# Nanobody edits against YbaQ

YbaQ is a putative helix-turn-helix transcriptional regulator from bacteria.

Target sequence: MADFNPIHPGEVLLEDFMRPMGLTRYALAKALGVTQVRIGEIVHGKRAISPDTALRLARYFGTSAEFWVNMQAAYELELARSTLGATIADQVSPRAA

The site on YbaQ combines an N-terminal loop (Ala2 to Ile7), a largely acidic helical patch (Glu11 to Phe17), and loop residue Ser64 with the helical stretch after it (Glu66 to Met71).

Starting nanobody: ELQLVESGGGLVQAGGSLTVSCAASGDVFKVVSMGWSRQAPGKERELVAEIRSSGKTKYADTVKGRFTISRDNAKNTLYLQMNSLKPEDTAMYYCAARAMGEPFIVEHWGQGTQVTVSG

Modelled complex:
């Protein structure tokens, strides 16, 4: 499959929102009403974007909340395919028609 | 809205060099990554190189050290410099981008440009 490598929504937040706007982790955390630790972990790919965080990001940046939630789910699914796919294929057979 | 148009493909001798280009237009501000994929007849499509908004690059092992991806943001143009070309590099080369859209990230693809390496 010639698809792109998985992209964590925290990378998108950092590189495509915060950096172009000159927003620090401190400023974003303050604007969202969350801790700097939460923002830091998200942008370093250590923490998932929860629905709570997605709603706050959506309101602040003018995106949908679904944008953040779906990107997180797609990242997790793609990571799971690469790490668990062979094991699951061995353990689970397709349902017979 | 986002459109990708490749150019620069052609016939080149083994050991030679070629640069392919991809002009991006439309909603270019939504792009989060760009890359080049290739597909030879009878083979699966292969991601050759990717460049992220950070400028970070990744390459397929088969092209490391020979190919260089770069992006000119002022011209909204993606480049792939291909050096030390081999017959097995013969393929249709597609420009690809991931951009913000519905439902979240949408892949966009160009029409492709043919690269043929003889010898």
């Amino acid at each position: 499959m010639a698809d792109f490598n998985p992209i964590h929504p925290g990378e998108v937040l950092l590189e495509d929102f915060m950096r172009p706007m000159g927003l620090t982790r401190y400023a974003l955390a303050k604007a969202l009403g969350v801790t700097q630790v939460r923002i830091g972990e998200i942008v370093h790919g250590k923490r998932a974007i929860s629905p709570d965080t997605a709603l706050r990001l959506a309101r602040y940046f003018g995106t949908s909340a679904e944008f953040w939630v779906n990107m997180q789910a797609a990242y997790e699914l793609e990571l799971a395919r690469s790490t668990l796919g062979a094991t699951i294929a061995d353990q689970v057979s397709p349902r017979a028609a | 809205e986002l459109q990708l148009v490749e150019s620069g493909g052609g016939l080149v001798q083994a050991g030679g060099s070629l640069t392919v280009s991809c002009a991006a237009s439309g909603d270019v501000f939504k792009v989060v990554s760009m890359g080049w994929s290739r597909q030879a007849p009878g083979k699966e499509r292969e991601l050759v190189a990717e460049i992220r908004s950070s400028g970070k690059t990744k390459y397929a092992d088969t092209v490391k050290g020979r190919f260089t991806i770069s992006r000119d943001n002022a011209k909204n143009t993606l480049y792939l410099q291909m050096n030390s070309l081999k017959p097995e590099d013969t393929a249709m080369y597609y420009c690809a981008a991931r951009a913000m859209g519905e439902p979240f990230i949408v892949e966009h693809w160009g029409q492709g440009t043919q690269v043929t390496v003889s010898g």

Numbering is sequential along each chain and follows no antibody scheme. All structures and binding outcomes here come from computation, not measurement. Each mutant is built on and compared with the incumbent, the best design so far. Edits always refer to the nanobody.

## F104G

Problem: Quick sanity check on F104G: gain, loss, or wash?

Solution: A predicted wash. In CDR3, Phe104 rests against target Phe67, Asn70, Met71 and Ala74, whereas glycine only grazes Phe67. New hydrogen bonds, from binder Glu102 to target Ser64 and from the binder's Pro103 backbone to target Asn70, may compensate. The start remains the incumbent.

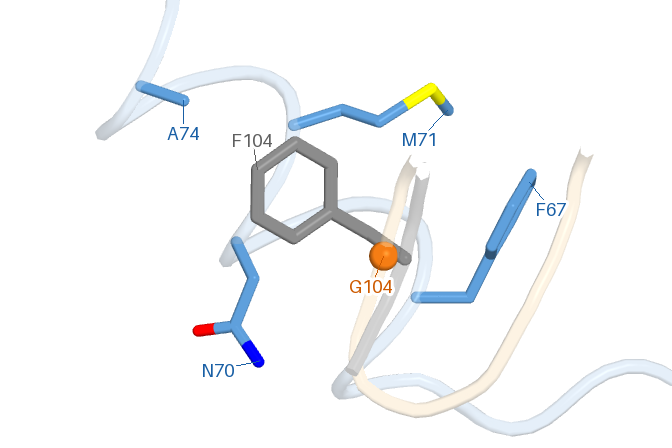
F104G, with the old side chain gray, the new residue orange, and target Phe67, Asn70, Met71 and Ala74 blue. These views use one predicted model apiece and draw its polar contacts as dashes; the text follows the consensus of the predictions, so the two can differ.

## R52K

Problem: Assess whether the R52K mutant is predicted to gain or lose affinity.

Solution: Predicted to lose it. In CDR2, Arg52 hydrogen-bonds to the backbone of target Asn5 and Pro6, touches Ile7 and forms a salt bridge with Glu11. Lysine holds only Glu11, suggesting that charge alone cannot replace arginine's branched hydrogen-bonding group. Arg52 stays.

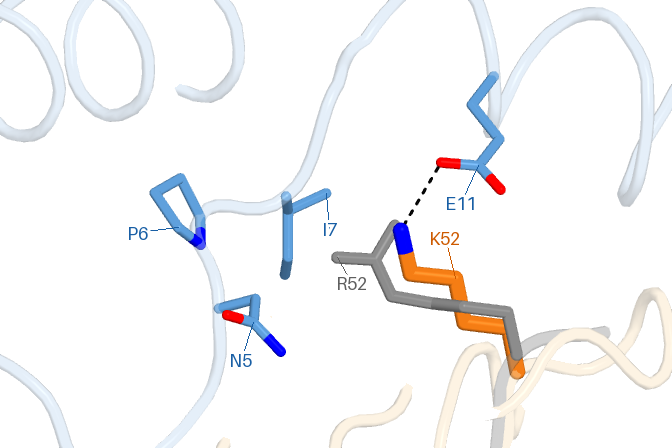
R52K beside target Asn5, Pro6, Ile7 and Glu11.

## R98Q

Problem: Explain how R98Q changes predicted binding.

Solution: It leaves predicted binding about as is. This CDR3 position gives up target Ile7 and a hydrogen bond to the Asn5 backbone but still meets Phe4, perhaps its more important partner. The edit is not kept.

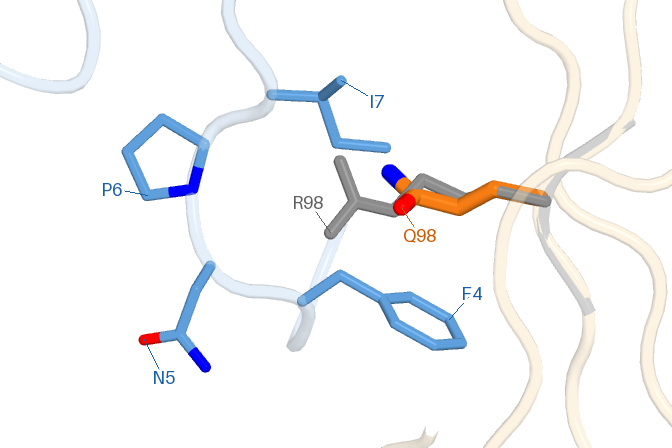
R98Q beside target Phe4, Asn5, Pro6 and Ile7.

## S53I

Problem: Is S53I a gain, a loss, or a wash?

Solution: A large predicted loss. In CDR2, Ser53 hydrogen-bonds to target Asp16; isoleucine has no hydroxyl and leans on Glu15 instead. This acidic patch probably prefers a small polar partner. Ser53 stays.

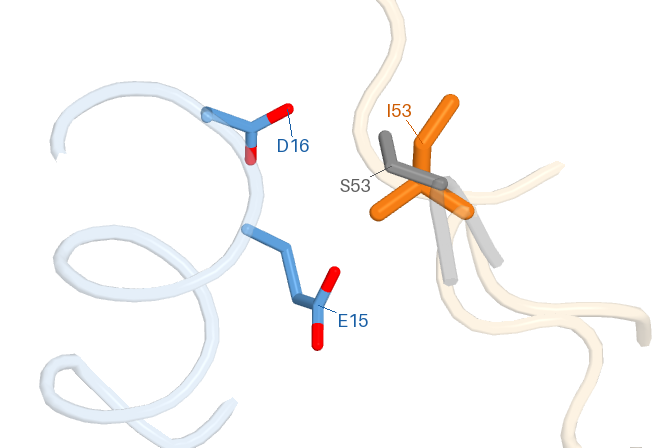
S53I beside target Glu15 and Asp16.

## K58F

Problem: Is the K58F mutant expected to gain or lose affinity?

Solution: Expected to gain. Both side chains at this CDR2 position lie against target Asn5, but a flat ring may cover it better. Binder Glu102 and Pro103 gain hydrogen bonds, and Glu50 adds one to the target's Asn5 backbone, although binder Phe104 leaves target Phe67. This mutant becomes the incumbent.

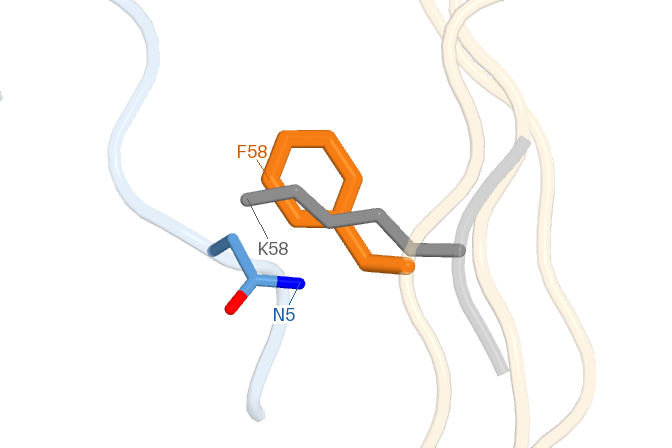
K58F beside target Asn5.

## E50Q

Problem: Explain briefly how E50Q changes modelled binding.

Solution: It sharply erodes predicted binding. In CDR2, Glu50 hydrogen-bonds to both the side chain and backbone of target Asn5; glutamine bonds to Asp3 instead. Binder Arg98 also trades target Asn5 and Ile7 for Met1. The carboxylate, a strong acceptor, probably holds the target loop in place. Glu50 stays.

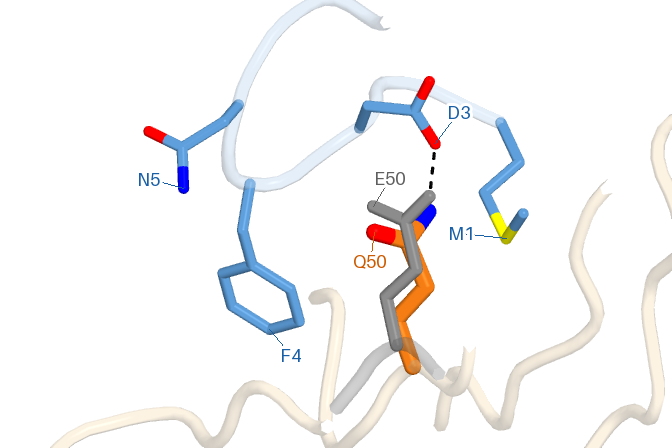
E50Q beside target Met1, Asp3, Phe4 and Asn5.

## F58A and M100W

Problem: Quick check on F58A with M100W: gain, loss, or wash?

Solution: A large predicted loss. Binder Ala58 scarcely reaches target Asn5, and in CDR3, Trp100 keeps methionine's contact with target Phe67 but loses Phe17. Either loss of packing could be responsible, and neither edit is kept.

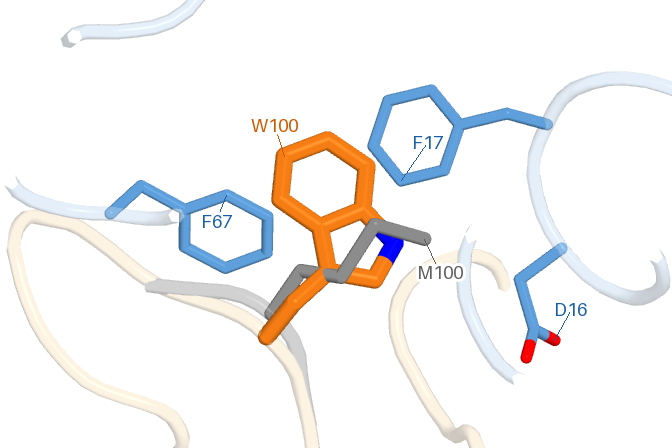
M100W beside target Asp16, Phe17 and Phe67.

## P103Y

Problem: Assess whether the predicted affinity rises or falls with P103Y.

Solution: The predicted affinity rises. This CDR3 position keeps its backbone hydrogen bond to target Asn70, while tyrosine adds packing against Ser64 and Glu66, a plausible source of the gain. Binder Glu102 now bonds to target Ser64 through its backbone. P103Y joins K58F in the incumbent.

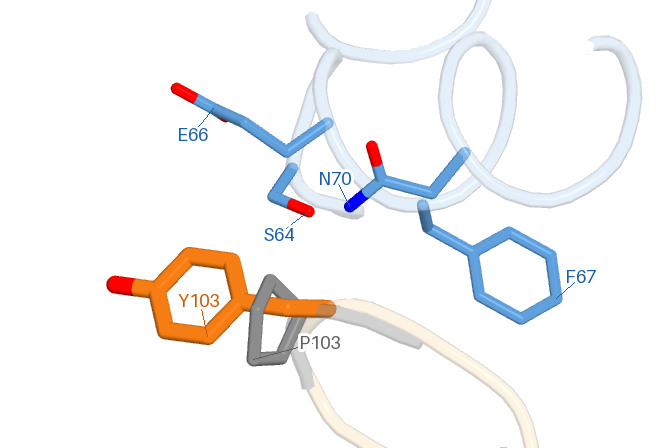
P103Y beside target Ser64, Glu66, Phe67 and Asn70.

## Y103R and F104Y

Problem: How do Y103R and F104Y together change computed binding?

Solution: Predicted binding hardly moves. Arg103 gives up target Ser64 but forms a salt bridge with Glu66, possibly an even trade. Tyr104 touches target Asn70, Met71 and Ala74, just as phenylalanine does. The incumbent stands.

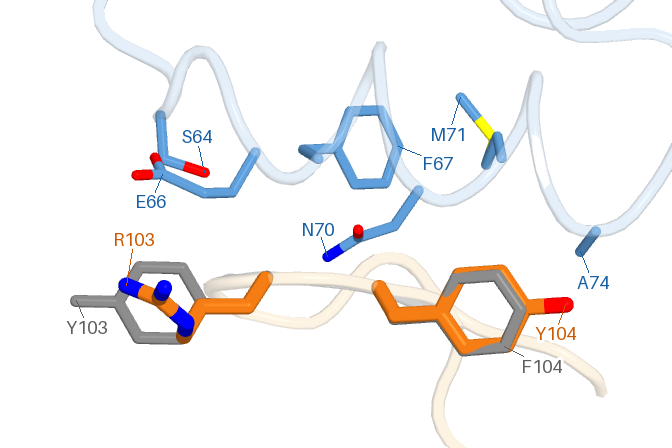
Y103R and F104Y beside target Ser64, Glu66, Asn70, Met71 and Ala74.

## F58Y and Y103R

Problem: F58Y with Y103R: gain, loss, or wash?

Solution: A computed wash. Tyr58 still offers target Asn5 a ring, and Arg103 still meets target Glu66 and Asn70, here without a salt bridge. Binder Phe104 loses target Met71 and Ala74, perhaps offset by new contacts from binder Arg45 and Ile105. Neither edit is kept.

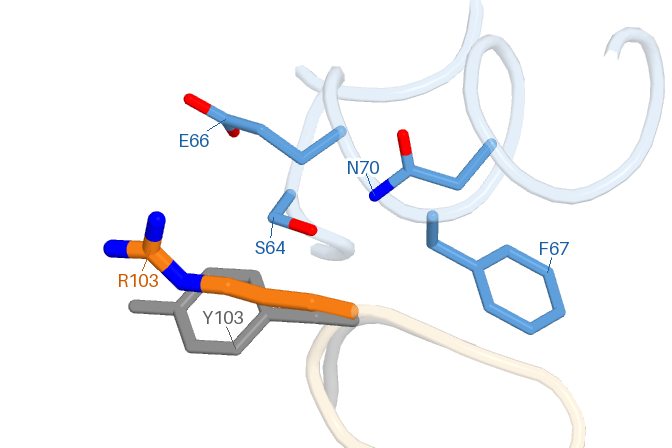
Y103R beside target Ser64, Glu66, Phe67 and Asn70.

## F104G and I105L

Problem: Is the mutant with F104G and I105L predicted to gain or lose affinity?

Solution: Predicted to gain. Gly104 only brushes target Phe67 and Met71, and Leu105 sits against target Met71 as isoleucine does, so the contacts do not explain why. F104G alone is neutral in the starting design, which hints at leucine or the pairing, but I105L is not tested alone. Both enter the incumbent.

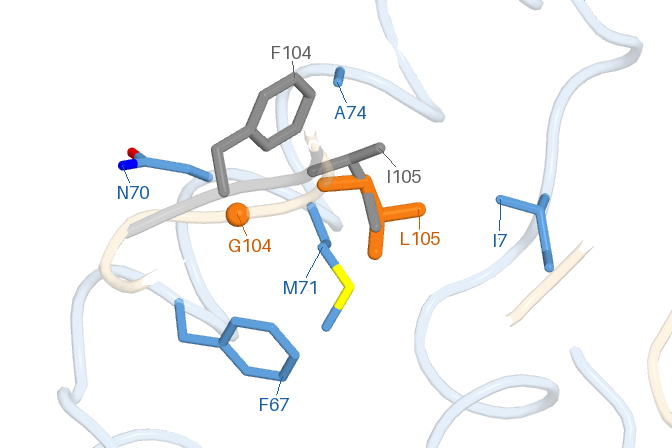
F104G and I105L beside target Ile7, Phe67, Asn70, Met71 and Ala74.

## S54Y and G104W

Problem: Explain how S54Y with G104W changes modelled binding.

Solution: The pair erodes predicted binding. In CDR2, Tyr54 keeps target Glu15 and adds a hydrogen bond to Glu11, while Trp104 reaches target Asn70. However, binder Arg52 loses its bond to the target's Asn5 backbone. Added bulk may disturb the fit, though neither edit can be singled out. Both are dropped.

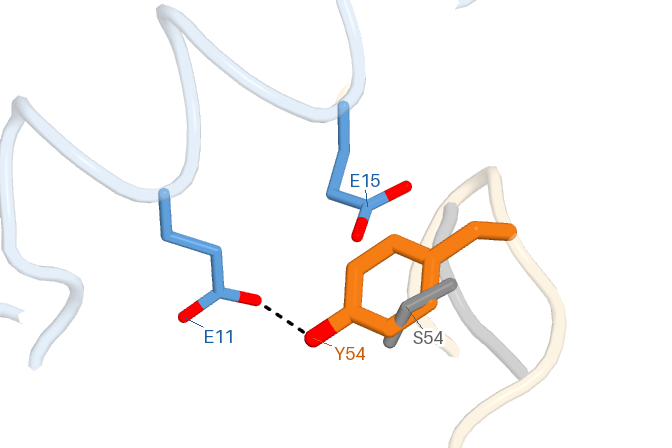
S54Y beside target Glu11 and Glu15.

## E102H

Problem: Quick sanity check on E102H: gain, loss, or wash?

Solution: A predicted wash. This CDR3 residue bonds to target Ser64 through its own backbone, which histidine does too. Extra packing on that serine seems to add little. Glu102 stays.

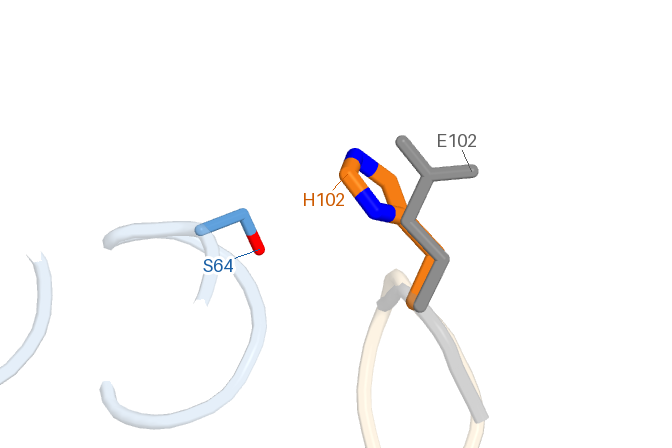
E102H beside target Ser64.

## S53Y and S54R

Problem: Assess whether the predicted affinity rises or falls with S53Y and S54R together.

Solution: The predicted affinity falls. Tyr53 forfeits the hydrogen bond to target Asp16. Arg54 forms a salt bridge with target Glu15 but also approaches the target's positively charged Arg19. The missing bond, as with S53I, and the repulsion may both contribute. The serines stay.

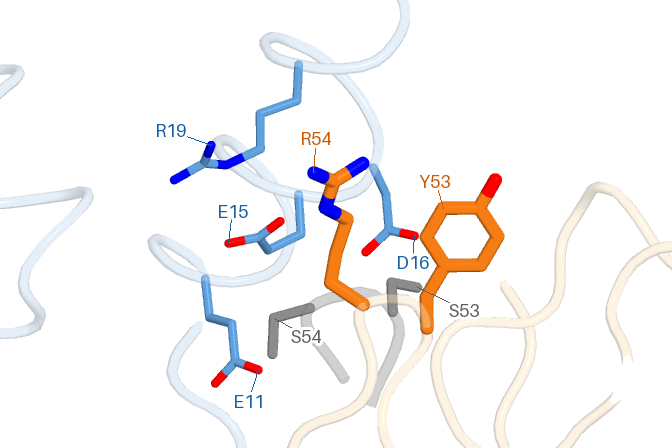
S53Y and S54R beside target Glu11, Glu15, Asp16 and Arg19.

## L105P

Problem: Explain briefly how L105P changes computed binding.

Solution: It severely erodes predicted binding. Proline loses target Met71 and merely skims Asp3, and in the shifted pose binder Arg98 loses target Asn5 and Ile7. Proline's constrained backbone probably reshapes CDR3. Leu105 stays.

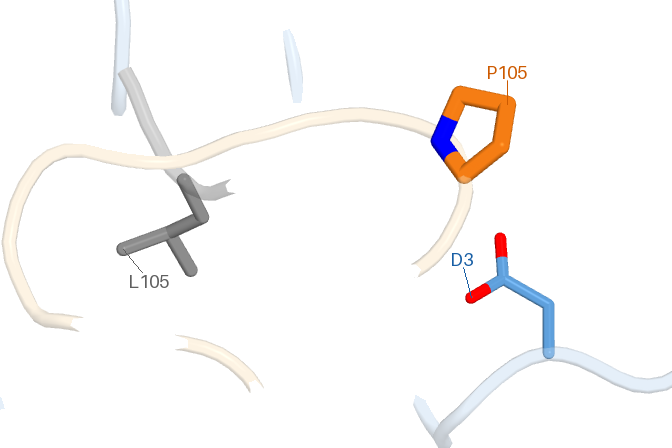
L105P near target Asp3, with the old binder laid onto the new pose.

## Y103R

Problem: Is Y103R on its own a gain, a loss, or a wash?

Solution: A predicted wash. Tyrosine and arginine both lie against target Glu66 and bond to Asn70 through their backbone, so either large side chain appears to serve. Tyr103 stays.

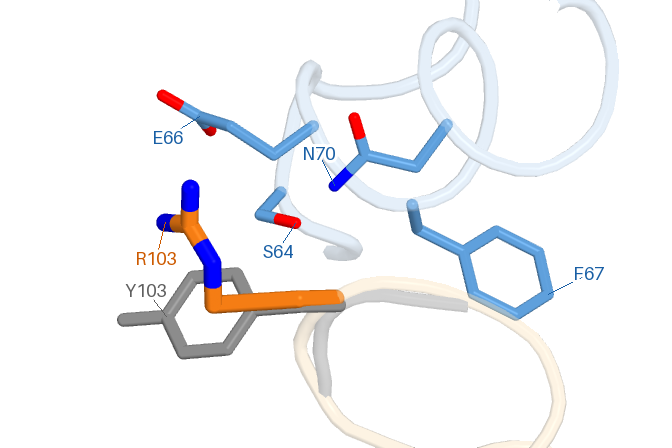
Y103R beside target Ser64, Glu66, Phe67 and Asn70.

## G101R

Problem: Is the G101R mutant expected to gain or lose affinity?

Solution: Likely neither; affinity is expected to hold. Either residue at this CDR3 position makes only glancing contact with target Phe67, so the side chain probably has little to engage. The incumbent stands.

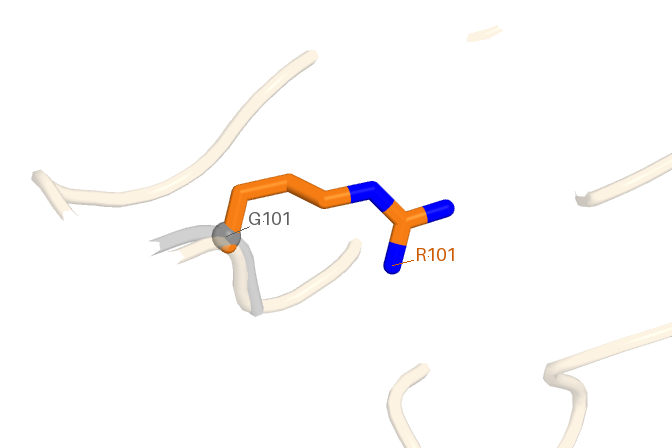
G101R, with no target residue close enough to be drawn.

## The overall best design

The best design carries K58F, P103Y, F104G and I105L. It is predicted to bind far better than the start, and its interface is modelled with confidence.

Final sequence: ELQLVESGGGLVQAGGSLTVSCAASGDVFKVVSMGWSRQAPGKERELVAEIRSSGKTFYADTVKGRFTISRDNAKNTLYLQMNSLKPEDTAMYYCAARAMGEYGLVEHWGQGTQVTVSG

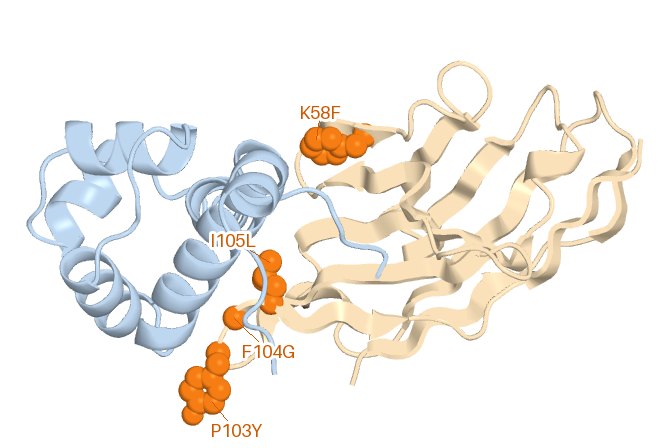
The whole final complex, with the target pale blue, the binder pale orange, and side chains that differ from the start as orange spheres.

## What YbaQ wants from a binder

The predictions favor a precise polar grip from CDR2: glutamate at 50 for target Asn5, arginine at 52 for the target's loop backbone and Glu11, and serine at 53 for target Asp16. An aromatic ring at 58 suits target Asn5.

In CDR3, they favor methionine at 100 against target Phe17 and Phe67, a large side chain such as tyrosine or arginine at 103 against target Glu66, and leucine at 105 against target Met71, paired with glycine at 104. Binder positions 98, 101 and 102 tolerate the replacements tried.

The predictions argue against neutralizing binder Glu50, swapping Arg52 for lysine, putting bulk at 53 or placing proline at 105. Large residues at 54, alanine at 58 and tryptophan at 100 or 104 also fare poorly, but they appear only in paired edits, so their individual costs remain uncertain.